Q: What is the target, and where does the binder sit on it?

A: It is an SKP1 component POZ domain-containing protein from the liverwort Marchantia polymorpha, possibly just one domain of it. The site is a largely helical, hydrophobic patch with positive charges nearby. Nothing here is measured: structures and outcomes alike are computed.

Q: The target sequence is: MDRKAADNNKTMDAEMKVNMVRLMSSDGEIFELEEEAASQSQAIKSLIETLGTDEPIQLPYVSRKILATMVRICKSKLESQNLLKRSNQKS

The starting 68-residue minibinder is: SFDNEAKLRVLREDKDAITKREDFIILAKLFGFEVKERDGNPYFEIRAGGRRYAIMFRNDRVYIYEIN

Folding the sequences together gives this model.
């Protein structure tokens, strides 16, 4: 009768070792990215260390467009690092 | 170092979308650049790939200049 077993996968996030952070623009738009990528912005890294990642980090002075550009920069560096690792690999 | 090359690439791609002075200044400060001013135009400098660049907001647009 009581089947409140959490078959909705409440434990999946713990298995991946990937911490996500949510950032909220002044327009209220939420951007989600890996904590490691977000930490490439020193300002965001400091906020993560101060506030944690349990709730969206509000950036009331950062518009949606500018936050999107920041996120693109953060993700772009990670992709470049991965490409360098592949070029150093040999068969 | 390597971070500045990625920042420069994204700025070249996104520069036409940055049309507000305040947004330009905020983006620069998010990455810790010192914002300077010339003739009322905010700008900052970066070094990437052994070269120096000035990124300036002027006439409601971002301009990128290589400097020596």
């Amino acid at each position: 009768m009581d089947r409140k077993a959490a078959d909705n996968n409440k434990t999946m996030d713990a298995e991946m070792k990937v911490n996500m952070v949510r950032l909220m623009s002044s327009d209220g738009e939420i951007f989600e990215l890996e904590e490691e990528a977000a930490s490439q912005s020193q300002a965001i890294k400091s906020l993560i260390e101060t506030l944690g990642t349990d709730e969206p980090i509000q950036l009331p002075y950062v518009s949606r467009k500018i936050l999107a550009t920041m996120v693109r920069i953060c993700k772009s560096k990670l992709e470049s690092q991965n490409l360098l690792k592949r070029s150093n690999q040999k068969s | 170092s390597f971070d500045n090359e990625a920042k420069l690439r994204v700025l070249r791609e996104d520069k036409d979308a940055i049309t507000k002075r305040e947004d330009f200044i905020i983006l620069a400060k998010l990455f810790g650049f010192e914002v300077k001013e010339r003739d009322g135009n905010p700008y900052f400098e970066i070094r990437a790939g052994g070269r120096r660049y000035a990124i300036m907001f002027r006439n409601d647009r971002v301009y990128i200049y290589e400097i020596n």

How do they meet?

A: The binder's helix lays Asp23, Ile26, Leu27, Leu30 and Phe31 against a surface including target Tyr61, Val62, Ile66, Met70 and Ile73. Binder Lys7 and Val10 also touch Ile73, while Glu13 and Asp14 form salt bridges with target Arg72.

Q: Does the first candidate, p.Ala6Ile + p.Tyr53Gln, outperform the starting design?

A: Yes, by a large predicted margin, and it becomes the running best. Binder Ala6, in a loop, only grazes target Ser76 and Lys77. Neither Ile6 nor either residue at strand position 53 holds a steady contact. The binder shifts, however: its Leu11 gains target Ile73 as Val10 loses it, Ile18 reaches Thr69, and Asp16 pairs with Arg64. That repositioning may explain the gain, but neither replacement can be credited alone.

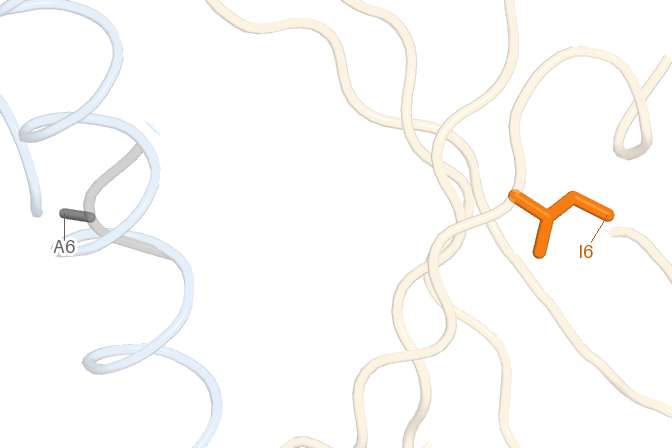
p.Ala6Ile, with the old binder overlaid on the new pose, the old side chain gray and the new orange; target residues, blue in these views, are too distant to appear. Throughout, dashed lines are the polar contacts of just the one model drawn; the description keeps to bonds found in a majority of the models.

Q: Does p.Glu34Pro represent an improvement in binding?

A: Yes, a predicted improvement, and it is carried forward. Neither side chain at this loop position steadily touches the target. Binder Leu27 gains packing on target Ile66, while Leu30 loses a backbone hydrogen bond with Gln42. Proline restricts the backbone, so it may steady the loop after the binding helix.

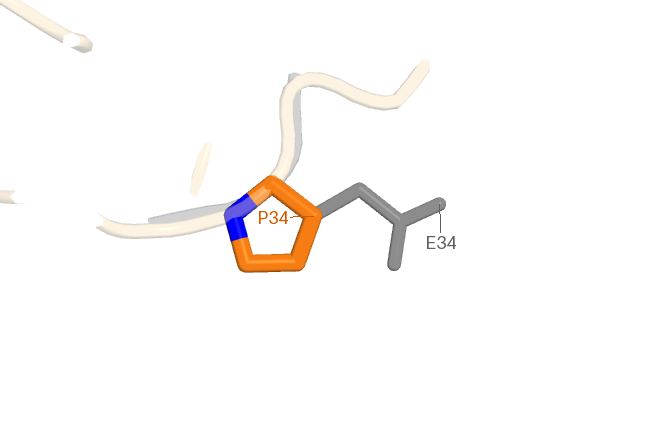
p.Glu34Pro, with no target residue in range.

Q: Is binding enhanced by p.Ile18Phe + p.Glu22Arg?

A: Yes, it is predicted to be enhanced, and both join the running best. In the binder's loop, Ile18 packs against target Ile66 and Thr69. Phe18 keeps both and adds Lys65, and neighbouring Ala17 now meets Thr69. A broad ring plausibly covers more of this helix, including lysine's hydrocarbon stem. Helix position 22 has no steady contact before or after, though its contribution cannot be separated.

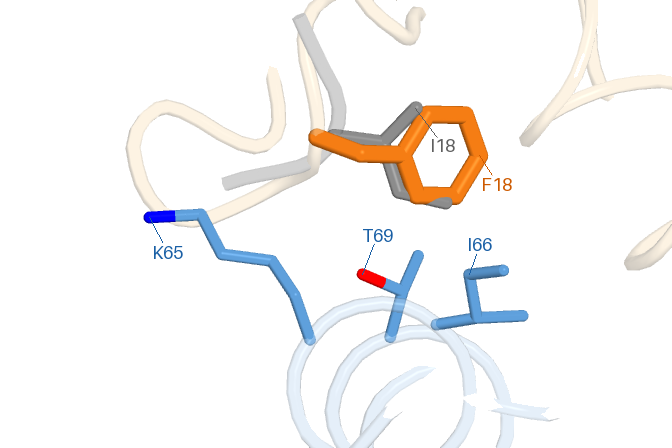
p.Ile18Phe beside target Lys65, Ile66 and Thr69.

Q: Would p.Ala54Leu bind more weakly than the running best, or more strongly?

A: Much more weakly, the prediction suggests, with no reliable bound arrangement. Ala54 lies in a binder strand without steady target contact. Leucine might crowd the binder's own fold.

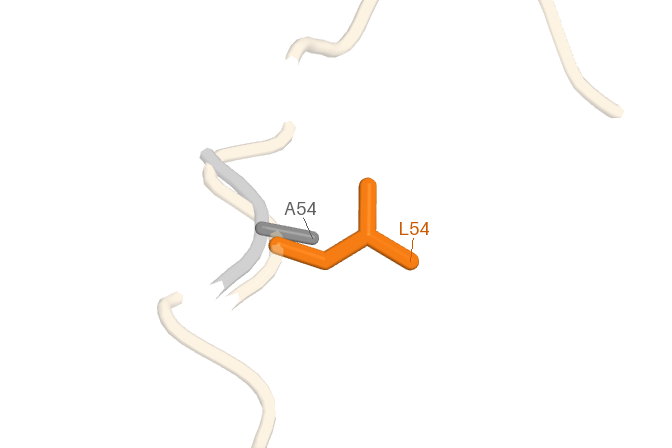
p.Ala54Leu overlaid on the earlier pose, with no target residue in range.

Q: Does p.Val10Ile + p.Tyr65Glu disrupt association with the target?

A: Yes, severely in the model, which cannot place the binder with confidence. Neither of these binder strand residues steadily touches the target in the running best. Trading an aromatic ring for a charge could weaken the fold, but either replacement may be responsible.

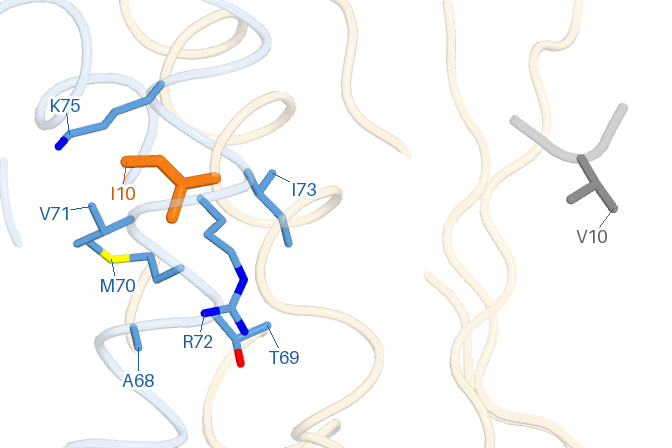
p.Val10Ile on the earlier pose, near target Thr69, Arg72 and Ile73.

Q: Claim: p.Lys7Ile is a better binder than the running best. Agree or disagree?

A: Disagree; it is predicted to bind far worse. Binder Lys7, in a loop, has no steady contact in the running best, whereas Ile7 packs on target Ile73. The pose shifts, bringing binder Asp3 onto target Lys77 and Ile6 onto Ser76 and Lys77. Meanwhile binder Ala17 loses Thr69, Ile26 loses Ile66 and Phe31 loses Gln40. The new hydrophobic contact seems to come at the expense of the main interface.

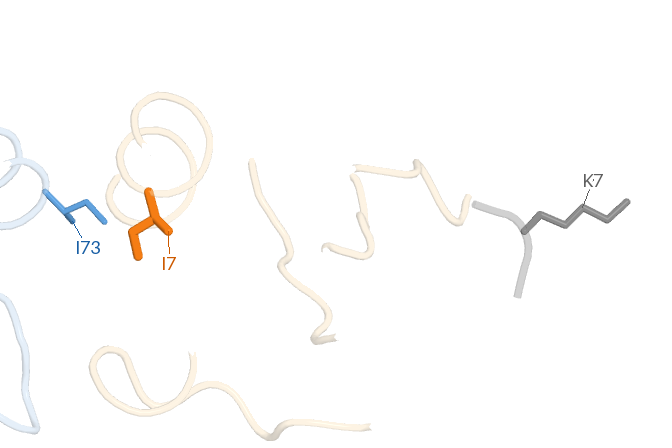
p.Lys7Ile beside target Ile73, with the old binder overlaid on the new pose.

Q: Is it correct that p.Val10Ile + p.Arg38Glu outperforms the running best?

A: Incorrect; it underperforms badly in the prediction, with no dependable pose. Both binder strand positions lack steady target contacts beforehand. The charge reversal might upset interactions within the binder, but its effect is not isolated.

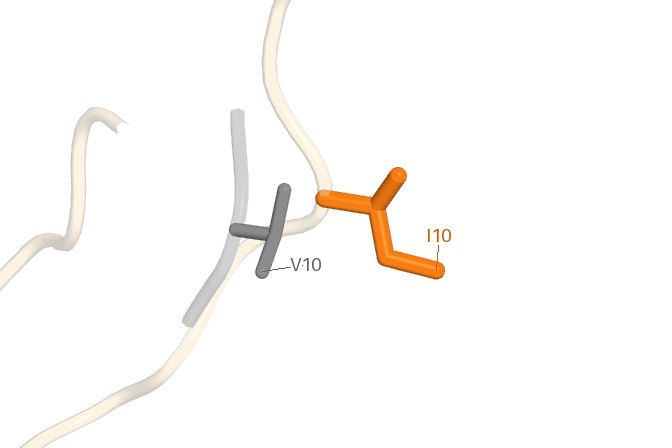
p.Val10Ile on the earlier pose, with no target residue drawn.

Q: Does p.Val10Ile + p.Glu66Arg improve binding?

A: No, the model shows a large regression and no settled complex. Like Val10, the binder's strand residue Glu66 has no steady target contact to lose, so contacts do not explain this.

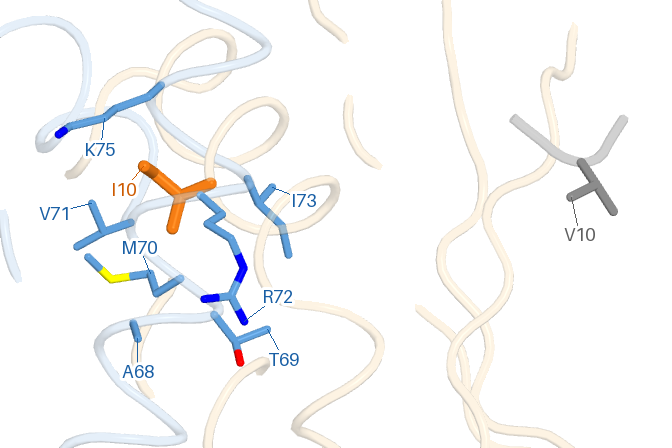
p.Val10Ile on the earlier pose, near target residues including Ala68, Arg72 and Ile73.

Q: Is binding enhanced by p.Asp3Ala + p.Lys7Ile?

A: No, predicted binding is greatly diminished. Both loop positions go from no steady contact to packing, Ala3 on target Lys77 and Ile7 on Ile73. In the shifted pose, binder Ile6 meets Ser76, Val10 meets Ile73 and Glu13 pairs with Arg72. But Ala17 and Ile26 again lose their packing, and Phe31 loses its backbone hydrogen bond with target Gln42. Ala3 evidently does not rescue Ile7.

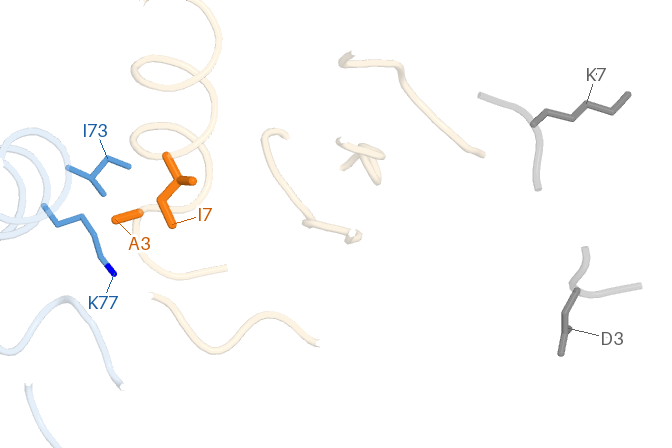
p.Asp3Ala + p.Lys7Ile beside target Ile73 and Lys77, with the old binder overlaid on the new pose.

Q: Would p.Glu66Arg alone bind more weakly or more strongly?

A: Far more weakly, by prediction, with the placement uncertain. This strand replacement is therefore damaging without Ile10. Added positive charge might disturb the binder or disfavor approach to a lysine- and arginine-bearing site.

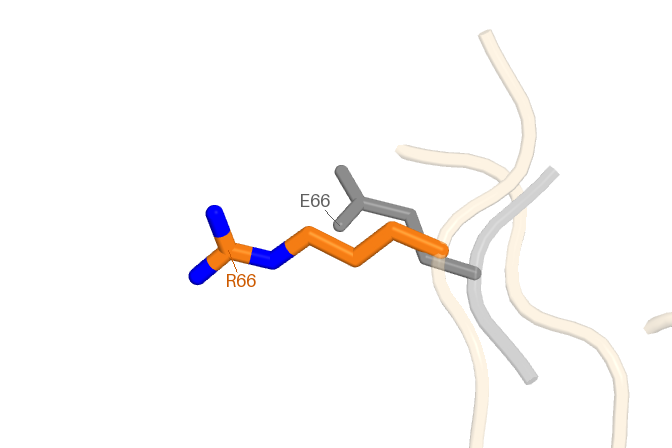
p.Glu66Arg, with no target residue in range.

Q: Does p.Asp60Gly disrupt association?

A: Yes, modelled association suffers greatly, and no convincing pose emerges. Binder Asp60 sits in a loop without steady target contact. Glycine removes a charge and adds flexibility, which could loosen the turn between strands.

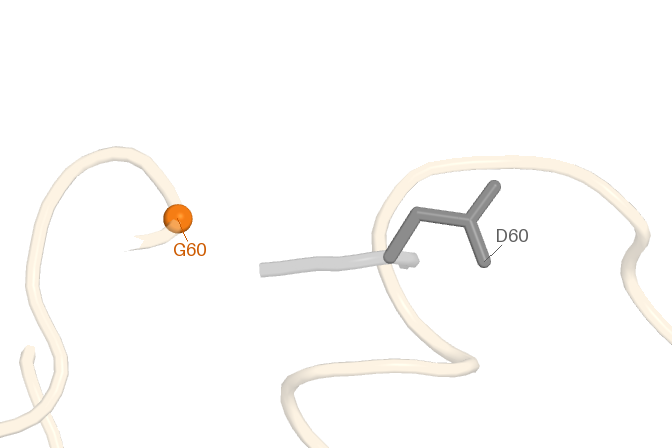
p.Asp60Gly on the earlier pose, with no target residue in range.

Q: Claim: p.Asp16Glu binds better than the running best. Agree or disagree?

A: Disagree; expected binding is far worse, with no trustworthy pose. Binder Asp16 only brushes target Lys65 and Arg72. Glutamate keeps the charge, so aspartate's shorter reach may matter to this loop's shape.

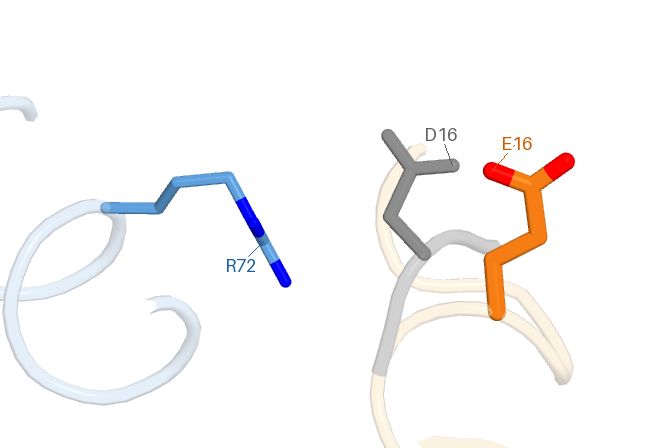
p.Asp16Glu on the earlier pose, near target Arg72.

Q: Is it correct that p.Ala17Asp outperforms the running best?

A: Incorrect; it falls far behind in the model, and its position is unresolved. The binder's loop residue Ala17 rests against target Thr69. A larger, charged group probably fits poorly there, even with target Arg72 nearby.

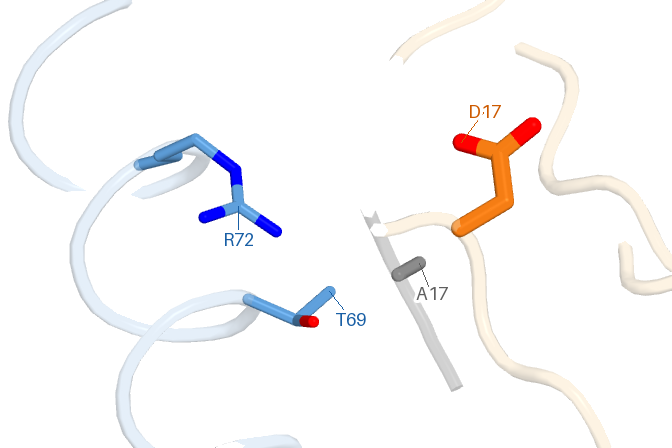
p.Ala17Asp on the earlier pose, near target Thr69 and Arg72.

Q: Does p.Ile46Ala + p.Val62Leu represent an improvement?

A: No, a steep predicted regression, without a reliable complex. Binder Ile46 packs on target Lys77, which alanine may be too short to reach. Binder Val62 has no steady target contact, but leucine could disturb its strand. Their effects cannot be separated.

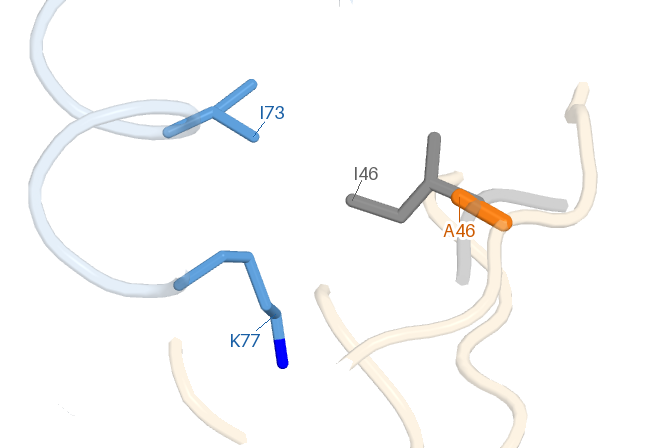
p.Ile46Ala on the earlier pose, near target Ile73 and Lys77.

Q: Is binding enhanced by p.Val10Ile + p.Tyr63Glu?

A: No, computed binding is sharply diminished, with no clear docking position. Neither binder strand residue has a steady target contact beforehand. Every candidate containing Ile10 fares badly, yet each carries another replacement, so its own effect remains unknown.

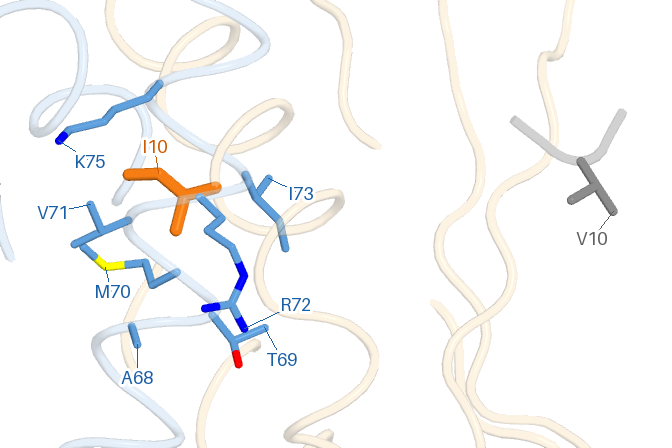
p.Val10Ile on the earlier pose, near target Thr69, Met70 and Ile73.

Q: Would p.Phe18Ile + p.Phe31Asp bind more weakly or more strongly?

A: Much more weakly, the model suggests, offering no confident placement. Binder Phe18 covers target Lys65, Ile66 and Thr69. Helix residue Phe31 packs against target Gln40, Ser41, Met70, Ile73 and Cys74, and its backbone bonds with Gln42. Earlier designs tolerate Ile18, so burying aspartate's charge is the likelier problem, though this is not isolated.

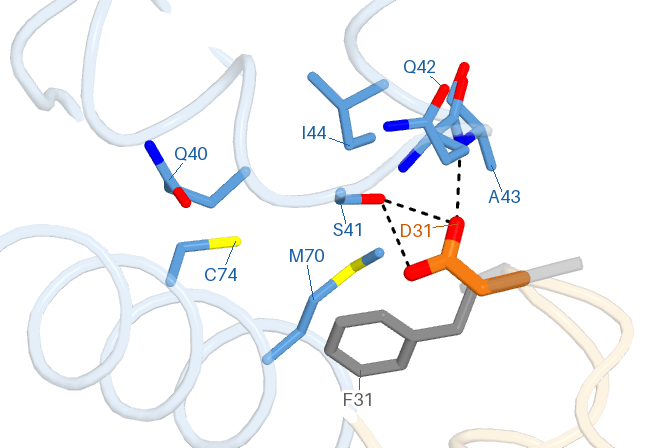
p.Phe31Asp among target residues including Gln40, Ser41, Met70 and Cys74.

Q: Does p.Arg12Ser + p.Phe31Ile disrupt association?

A: Yes, heavily in the prediction, again leaving the pose uncertain. The binder's strand residue Arg12 only skims target Ser76, while Phe31 has extensive contacts. Isoleucine stays hydrophobic but may not fill the ring's space. Ser12 could also contribute.

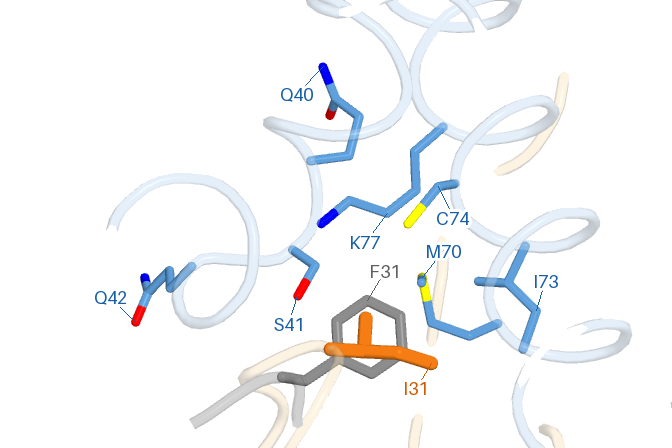
p.Phe31Ile among target residues including Gln42, Met70, Ile73 and Cys74.

Q: Which design is best overall?

A: The one carrying p.Ala6Ile + p.Ile18Phe + p.Glu22Arg + p.Glu34Pro + p.Tyr53Gln. It is predicted to bind far better than the start, with a confidently modelled interface.

Its sequence is: SFDNEIKLRVLREDKDAFTKRRDFIILAKLFGFPVKERDGNPYFEIRAGGRRQAIMFRNDRVYIYEIN

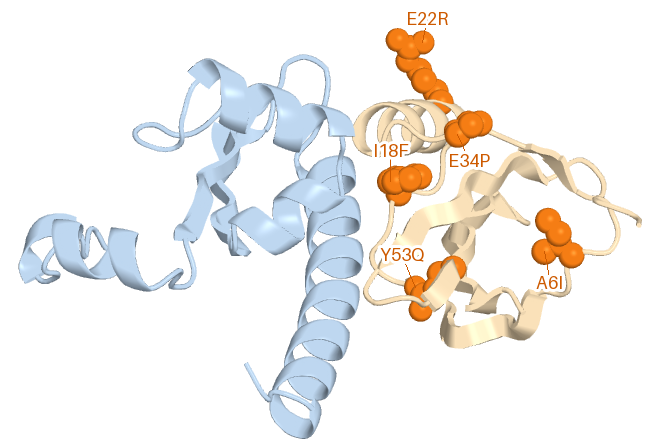
The final complex, target pale blue and binder pale orange, with side chains that differ from the start as orange spheres.

Q: What does this target want from a binder?

A: The predictions favor a hydrophobic helix face: binder Ile26 on target Ile66, Leu27 on Met70, Leu30 on Val62 and Met70, and aromatic Phe31 against Met70, Ile73 and Cys74. Backbone hydrogen bonds from Leu30 and Phe31 secure the target's Ser41 to Ala43 stretch.

In the binder's preceding loop, they favor acidic Asp14 opposite target Arg72, short Asp16, small Ala17 against Thr69, and aromatic Phe18 across Lys65, Ile66 and Thr69. From the strands, binder Ile46, Ala48 and Gln53 pack on target Lys77, and Ile55 on Ile73.

They disfavor isoleucine at binder position 7, aspartate at 17 and, less certainly, losing the ring at 31. They also favor keeping binder Ala54, Asp60 and Glu66, whose replacement is costly even though they have no steady contact with the target.